Scientist: The target is a NUDIX domain-containing protein from Microbacteriaceae, possibly just one domain of it: MTRATHDSSARRPRGPEDVWVEGPQGRFWGSFGAAGLLVRSADAVLLQLRAEWSHFGGTWGIPGGARKAGETAEQAALREADEEAGVPPEQVVVTGELAFDLGYWSYTTVIGEVAERFEPILGDAESTRLEWVAIAEVEGLPLHPAFAASWPELRSRLS

The starting design is a 64-residue minibinder: QSLPEQVEAAVAEVKRRKRESGEKIFTEVVALVDPKTGKTQRIALATDDDDDDSVYLLPAGFSR

In silico complex, binder last:
Amino acid sequence: MTRATHDSSARRPRGPEDVWVEGPQGRFWGSFGAAGLLVRSADAVLLQLRAEWSHFGGTWGIPGGARKAGETAEQAALREADEEAGVPPEQVVVTGELAFDLGYWSYTTVIGEVAERFEPILGDAESTRLEWVAIAEVEGLPLHPAFAASWPELRSRLS
Amino acid sequence: QSLPEQVEAAVAEVKRRKRESGEKIFTEVVALVDPKTGKTQRIALATDDDDDDSVYLLPAGFSR
């Protein structure tokens, strides 16, 4: 994973959670696991387009990242979505989650909804676009591999 | 047959295939079966150009 210095947005300090951890079966991101937010409004979900220069650049995914010490998956997902996409946490009703849990590491996609679409705000240089994408159209986009892997189950939970 | 055991096997297979394919970057989506529910869970694994022995477990909400 590499990042160029395209940092024109507000900088976020790195904490102890922002590391690759050597685990029993491979490396994973986040000392306390990772979480992301899939938020819907009616028949659309909010997606972000990764910058072309980043790892998996030019693919669509959801906001997310490493959980902080003591943070629940829900707290981490809402925090990351607010920071990266301007998702107002107080407007999101959490309706479920999809967790992949190995014990020593997990990642959780938190599923939420808002009654009305808000205007998303790019919060860092890692993403170049934020879009409300019709659920039916998601599979036609170039998707981040991890998001693509989860999407069939996530879509079924949005029904 | 536990999810950690299935991940271990998948990682070993990715390492073997990376060596055989000669790819500098390798991404693999792997289907696992959750022994508690019987349902399929899918994960994405990636490798580093510069380290043939490293495999990375990718989270769905990953900004880095």
């Amino acid at each position: 994973m590499t990042r160029a210095t395209h940092d024109s947005s507000a900088r976020r300090p790195r904490g102890p959670e922002d590391v690759w951890v050597e685990g029993p079966q491979g490396r994973f991101w986040g000392s306390f696991g990772a979480a992301g937010l899939l938020v819907r409004s009616a028949d659309a979900v909010l997606l972000q387009l990764r910058a072309e220069w980043s790892h998996f650049g030019g693919t669509w995914g959801i906001p997310g990242g490493a959980r902080k010490a003591g943070e629940t998956a829900e707290q981490a997902a809402l925090r990351e979505a607010d920071e990266e996409a301007g998702v107002p946490p107080e407007q999101v009703v959490v309706t479920g989650e999809l967790a992949f849990d190995l014990g020593y590491w997990s990642y959780t996609t938190v599923i939420g909804e808002v009654a009305e679409r808000f205007e998303p705000i790019l919060g860092d240089a890692e993403s170049t676009r934020l879009e409300w994408v019709a659920i039916a159209e998601v599979e036609g986009l170039p998707l981040h591999p991890a998001f693509a892997a989860s999407w069939p189950e996530l879509r079924s939970r949005l029904s | 047959q536990s999810l950690p055991e299935q991940v271990e096997a998948a990682v070993a297979e990715v390492k073997r295939r990376k060596r055989e394919s000669g790819e500098k970057i390798f991404t693999e989506v792997v289907a696992l079966v959750d022994p508690k529910t019987g349902k399929t869970q899918r994960i994405a694994l990636a490798t580093d150009d510069d380290d043939d022995d490293s495999v990375y477990l990718l989270p769905a909400g990953f900004s880095r």

What does the site look like?

Colleague: The binder's first helix lies against target Gln25 and Leu102, while its strands cover target Phe100 and the helix bearing Pro145 and Ala149. Its long C-terminal loop pairs backbones with target Arg27, then passes among the target's aromatic residues. All structures and binding effects here are computed predictions, not experimental findings.

Scientist: What does I43Y/S63H do?

Colleague: It ranks far worse than the start. Binder Ile43 originally rests on target Phe100, and binder Ser63 hydrogen-bonds to target Gly64 and Glu84. Larger rings may not fit, but the mutant cannot be placed reliably, so its contacts are unknown.

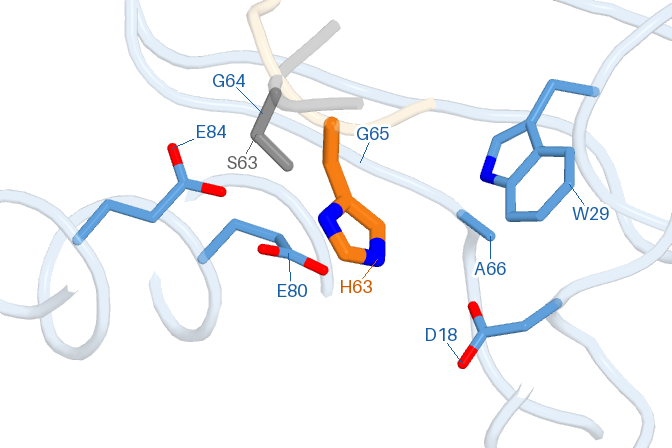
S63H is shown with the old side chain gray, the new one orange, and target residues including Gly64 and Glu84 blue. Here and below, any dashes link polar atoms that lie close in one sampled model; the description keeps to bonds found in a majority of the models.

Scientist: And F62E/S63R, in the loop?

Colleague: Predicted binding is about unchanged, so the start remains the current lead. The arginine forms salt bridges with target Glu84, Asp124 and Glu126, but the serine's bonds to target Gly64 disappear, as does the phenylalanine's contact with target Trp20. Gains and losses may cancel.

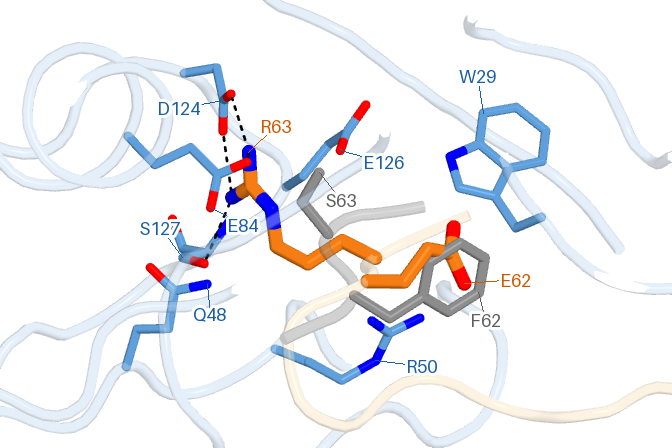
F62E and S63R are shown with target Trp29, Arg50, Glu84, Asp124 and Glu126.

Scientist: How about V7I/I43V/S54Y/A60Q?

Colleague: That mutant ranks far worse, and its placement is uncertain. It shortens the side chain on target Phe100, replaces a serine bonded to target Arg27, and enlarges an alanine beside target Tyr107. Any of these could contribute.

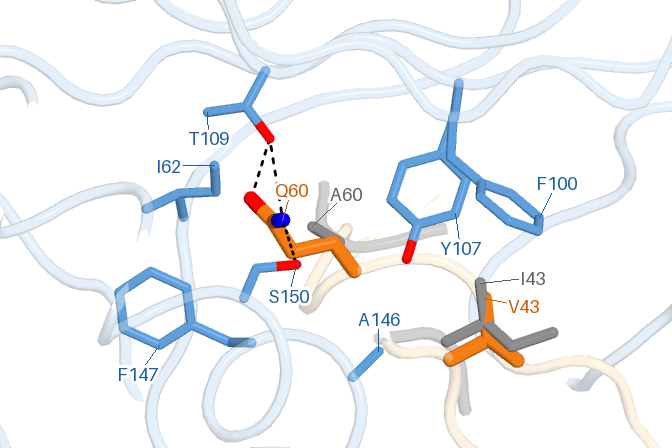
A60Q and I43V appear with target Phe100, Tyr107 and Ala146.

Scientist: What happens with I43Y/Y56N?

Colleague: Predicted binding is much weaker, again without a trustworthy structure. Binder Tyr56 lies against target Trp20 and Arg27, hydrogen-bonding to the latter, and asparagine may be too short to substitute. Changing binder Ile43 is also suspect, being common to every unplaceable mutant so far.

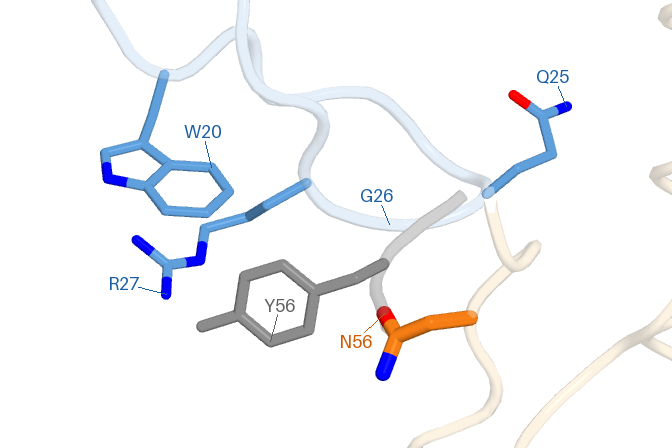
Y56N is shown beside target Trp20 and Arg27.

Scientist: What about Q41H/P59N?

Colleague: It ranks better and becomes the current lead. On the second strand, binder His41 stays against target Phe100 but lacks the glutamine's hydrogen bond to target Ala99. In the loop, binder Asn59 keeps the proline's contact with target Tyr107 while losing target Ala34 and Trp105. These losses don't explain the improvement.

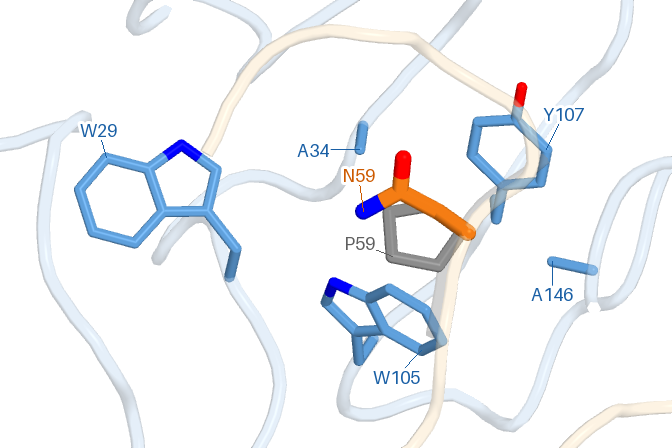
P59N appears with target Ala34, Trp105 and Tyr107.

Scientist: And adding E8S/V29S/V55L/N59I?

Colleague: Together they are predicted to be very harmful. Binder Ile59 adds packing against target Trp29 and Trp105, Ser8 hydrogen-bonds to target Gln25, and Leu55 preserves the backbone pairing. However, binder Ser29 only grazes target Ala149, and binder Val7 leaves target Leu102. Those nonpolar losses may outweigh the gains.

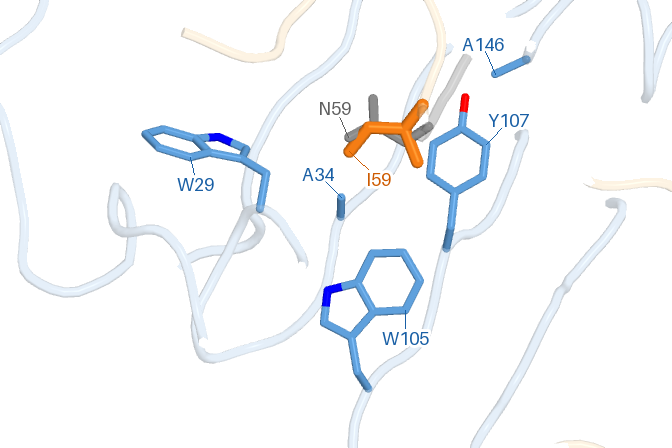
N59I is shown with target Trp29, Trp105 and Tyr107.

Scientist: How does V29L/K39R/R42S/Y56M fare?

Colleague: It ranks far below the current lead. The mutated strand positions keep their partners, with binder Arg39 still placing positive charge near target Arg157. Binder Met56 retains target Trp20, but both it and binder Ser54 lose target Arg27. A new salt bridge from binder Asp48 to that arginine apparently cannot compensate.

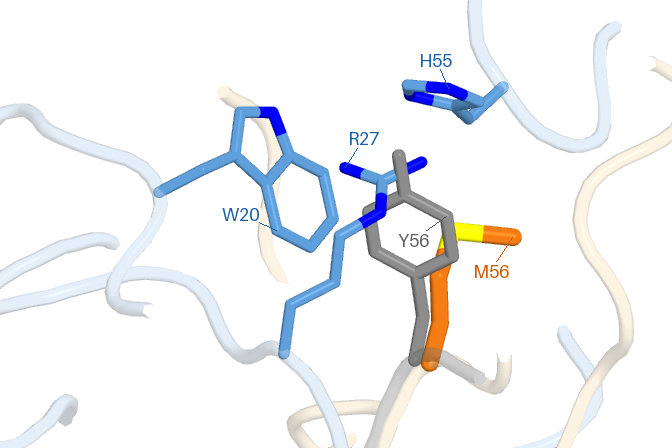
Y56M appears beside target Trp20, Arg27 and His55.

Scientist: What does V7L/K39Q/F62A/S63P do?

Colleague: Predicted binding is stronger, making this the current lead. Binder Lys39 had been close to the like-charged target Arg157. Neutral glutamine instead hydrogen-bonds to it and touches target Leu98 and Glu153, plausibly relieving repulsion. Binder Leu7 keeps the valine's partners. In the loop, binder Ala62 trades target Ile62 for Trp20 and Trp29, while binder Pro63 exchanges a hydrogen bond to target Gly64 for contact with that same Trp29. The binder also shifts, and no single mutation can take the credit.

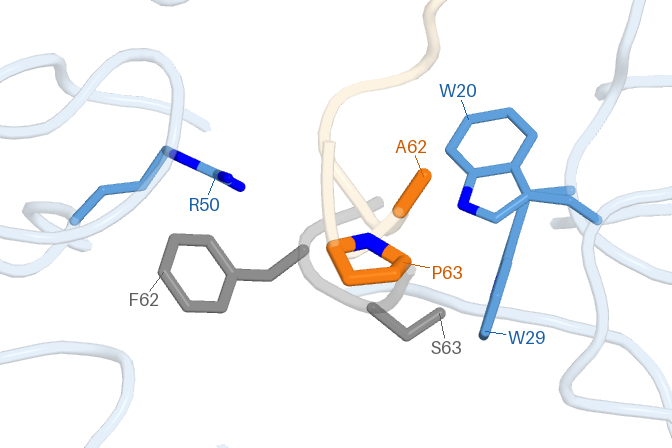
F62A and S63P are shown with target Trp20, Trp29 and Arg50, the old binder overlaid on the new pose.

Scientist: And V29I/R42Y/A44L/A60L?

Colleague: This mutant ranks much worse. The strand residues keep or extend their packing, and binder Leu60 reaches target Ile62, His144 and Phe147. But binder positions 60 and 62 lose their backbone hydrogen bonds to target Arg50, suggesting that added bulk displaces the loop.

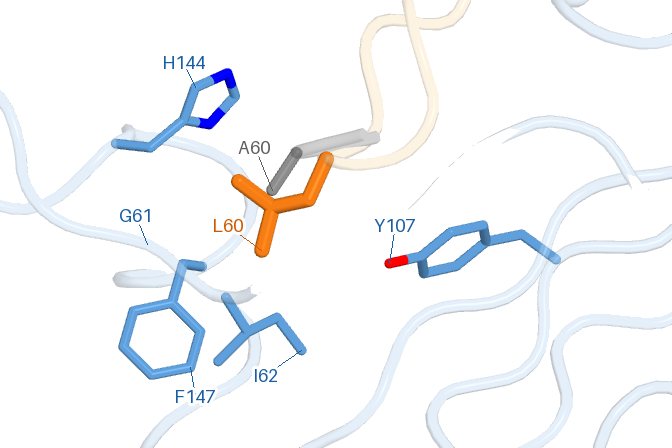
A60L appears among target Ile62, His144 and Phe147.

Scientist: What about R42E/A62Y?

Colleague: Predicted binding weakens sharply. Binder Glu42 still touches target Ala149, though with reversed charge. Binder Tyr62 keeps target Trp20 but swaps Trp29 for His55, and binder Ala60 loses its bond to target Arg50. The ring may not suit this loop arrangement, or the charge may matter.

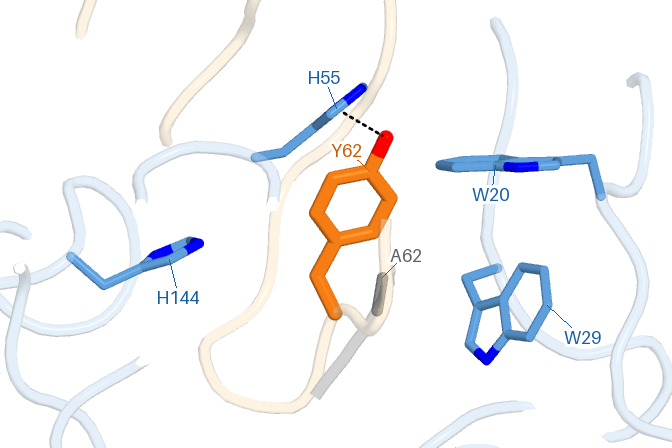
A62Y is shown with target Trp20, Trp29 and His55.

Scientist: How does P4L/E8L/R42N/A62L compare?

Colleague: It ranks far worse. The helix leucines preserve the old contacts, and binder Asn42 adds a hydrogen bond to target Ala149. Binder Leu62 leaves target Trp20 but reaches Ala34, Gly65 and Tyr107. Some packing at target Gly26 and Arg27 disappears, yet the contacts offer no clear explanation.

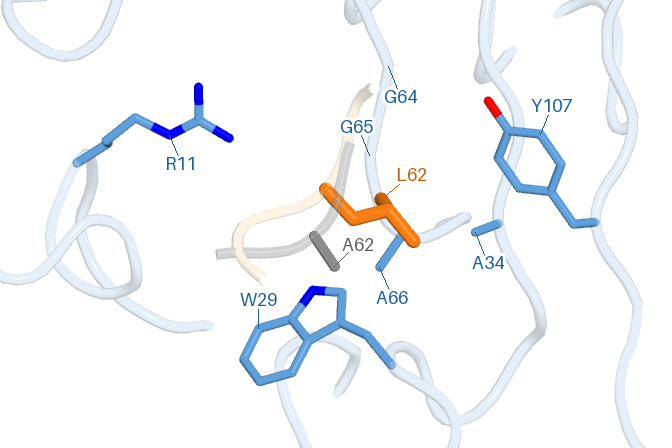
A62L appears with target Trp29, Ala34, Gly65 and Tyr107.

Scientist: What happens with L57G/G61H?

Colleague: The pair is predicted to be very harmful. Where glycine made only glancing contact, binder His61 hydrogen-bonds to target Gly64 and Tyr107. Binder Gly57 keeps its backbone bond to target Arg27 but loses the leucine's packing against target Gly26 and Trp105. That may remove an anchor and loosen the loop.

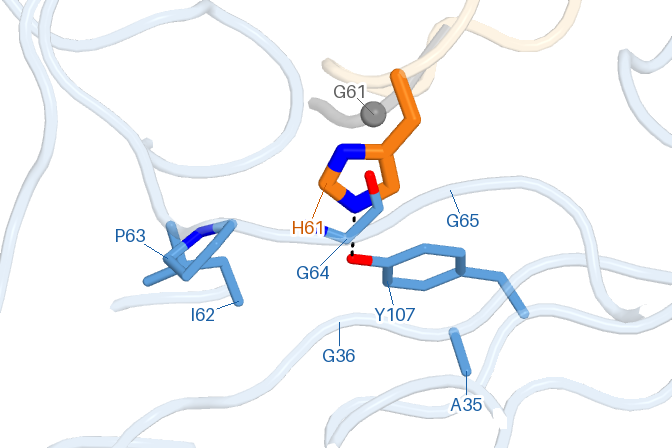
G61H is shown near target Pro63, Gly64, Gly65 and Tyr107.

Scientist: And L3P/V29R?

Colleague: Much weaker binding is predicted. At the helix start, proline gives up the leucine's contact with target Phe100. Binder Arg29 adds a hydrogen bond to the backbone of target Ala148, but binder Gln39 loses target Leu98 and Arg157. Poorer coverage around target Phe100 may be responsible.

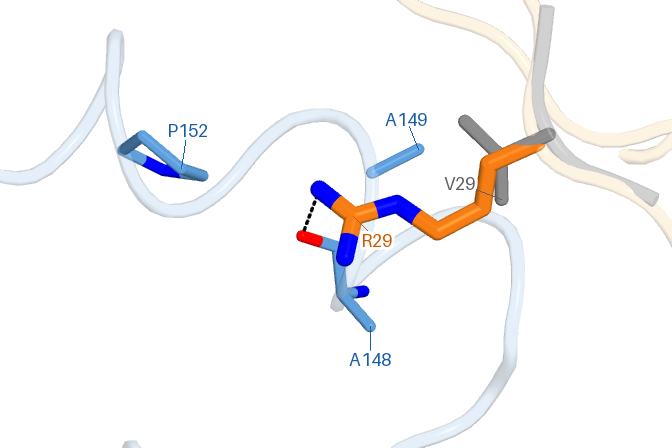
V29R appears beside target Ala148, Ala149 and Pro152.

Scientist: How about P4K/I43N/S54Q/L58R?

Colleague: It ranks far worse, with no dependable placement. In the current lead, binder Pro4 meets target Leu102, Ile43 meets target Phe100, and Leu58 meets target Phe56, His144 and Pro145. Polar or charged replacements probably suit these largely nonpolar surfaces poorly.

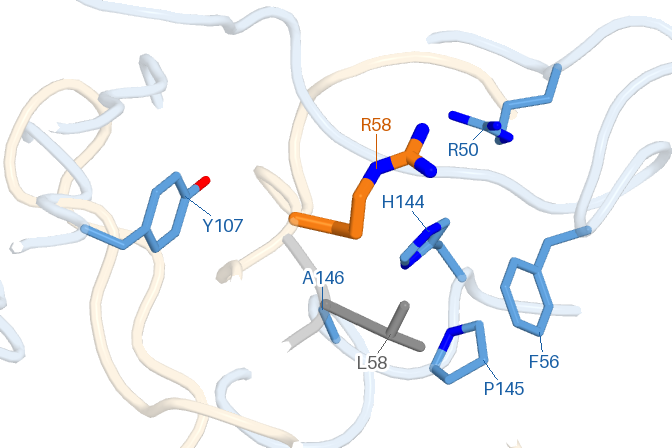
L58R is overlaid on the earlier design's pose, with target Phe56, His144 and Pro145.

Scientist: What does E8K/V55T do?

Colleague: Predicted binding is weaker. Binder Lys8 still touches target Gln25, and binder Thr55 still pairs with the backbone of target Arg27. Binder Thr27 loses target Pro145, but other contacts form, so the cause is unclear.

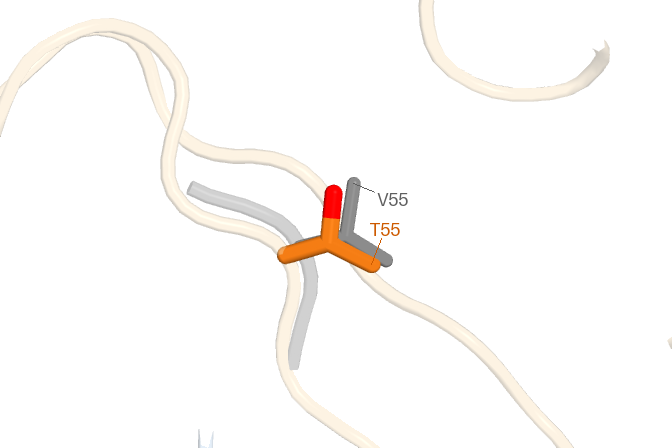
V55T is shown with no target residue close enough to draw.

Scientist: And R42P/S54I?

Colleague: That mutant ranks much worse. Binder Ile54 touches target Arg27 but lacks serine's hydrogen-bonding hydroxyl. Binder Pro42 stays against target Ala149, though proline may distort the strand. The loop's backbone bonds to target Arg50 also vanish.

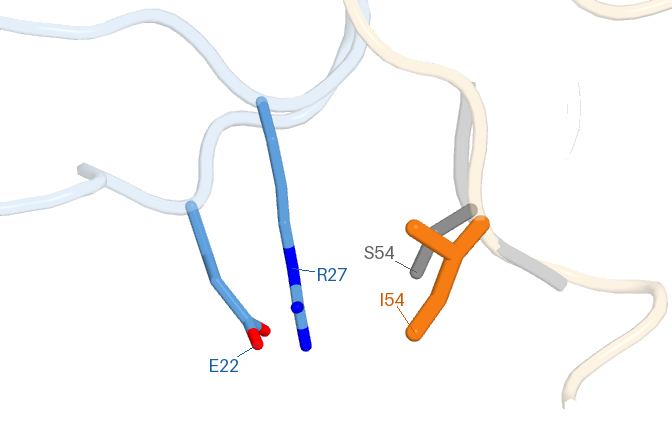
S54I appears with target Glu22 and Arg27.

Scientist: Which design is best overall?

Colleague: The one combining Q41H/P59N with V7L/K39Q/F62A/S63P, which ranks far better than the start and has a confidently predicted interface: QSLPEQLEAAVAEVKRRKRESGEKIFTEVVALVDPKTGQTHRIALATDDDDDDSVYLLNAGAPR

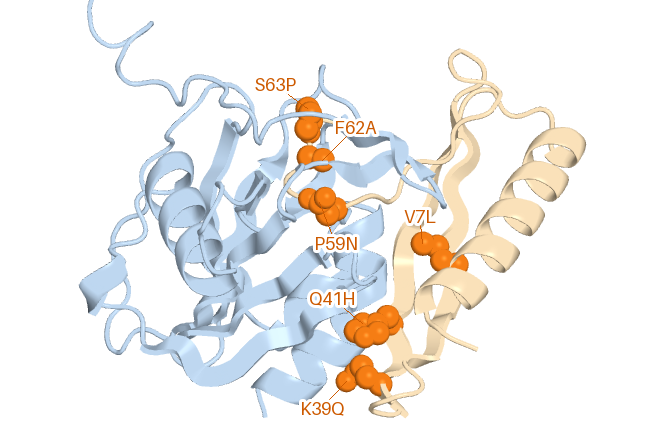
The whole final complex shows the target pale blue, the binder pale orange, and side chains differing from the start as orange spheres.

Scientist: So what does this target want from a binder?

Colleague: The mutations all come in groups, so individual preferences are inferences. The predictions favor nonpolar cover over target Phe100 and Leu102, from binder Leu3, Pro4, Leu7, Leu32 and Ile43, with His41 alongside. Near target Arg157, they favor a neutral hydrogen-bonding residue such as binder Gln39 over a positive charge.

In the binder's loop, they favor Ser54 and Tyr56 hydrogen-bonding to target Arg27, backbone pairing through positions 55 and 57, and leucines at 57 and 58 against the target's aromatics. Beyond these, the binder's compact Asn59, Ala60, Ala62 and Pro63 accommodate backbone bonds to target Arg50 and packing against its nearby rings.

They also favor leaving binder Val29, Arg42 and Ile43 alone, since every mutant changing one ranks far worse. Avoid trading these established contacts for bulk at binder positions 60 to 62, where touching more of the target does not ensure stronger predicted binding.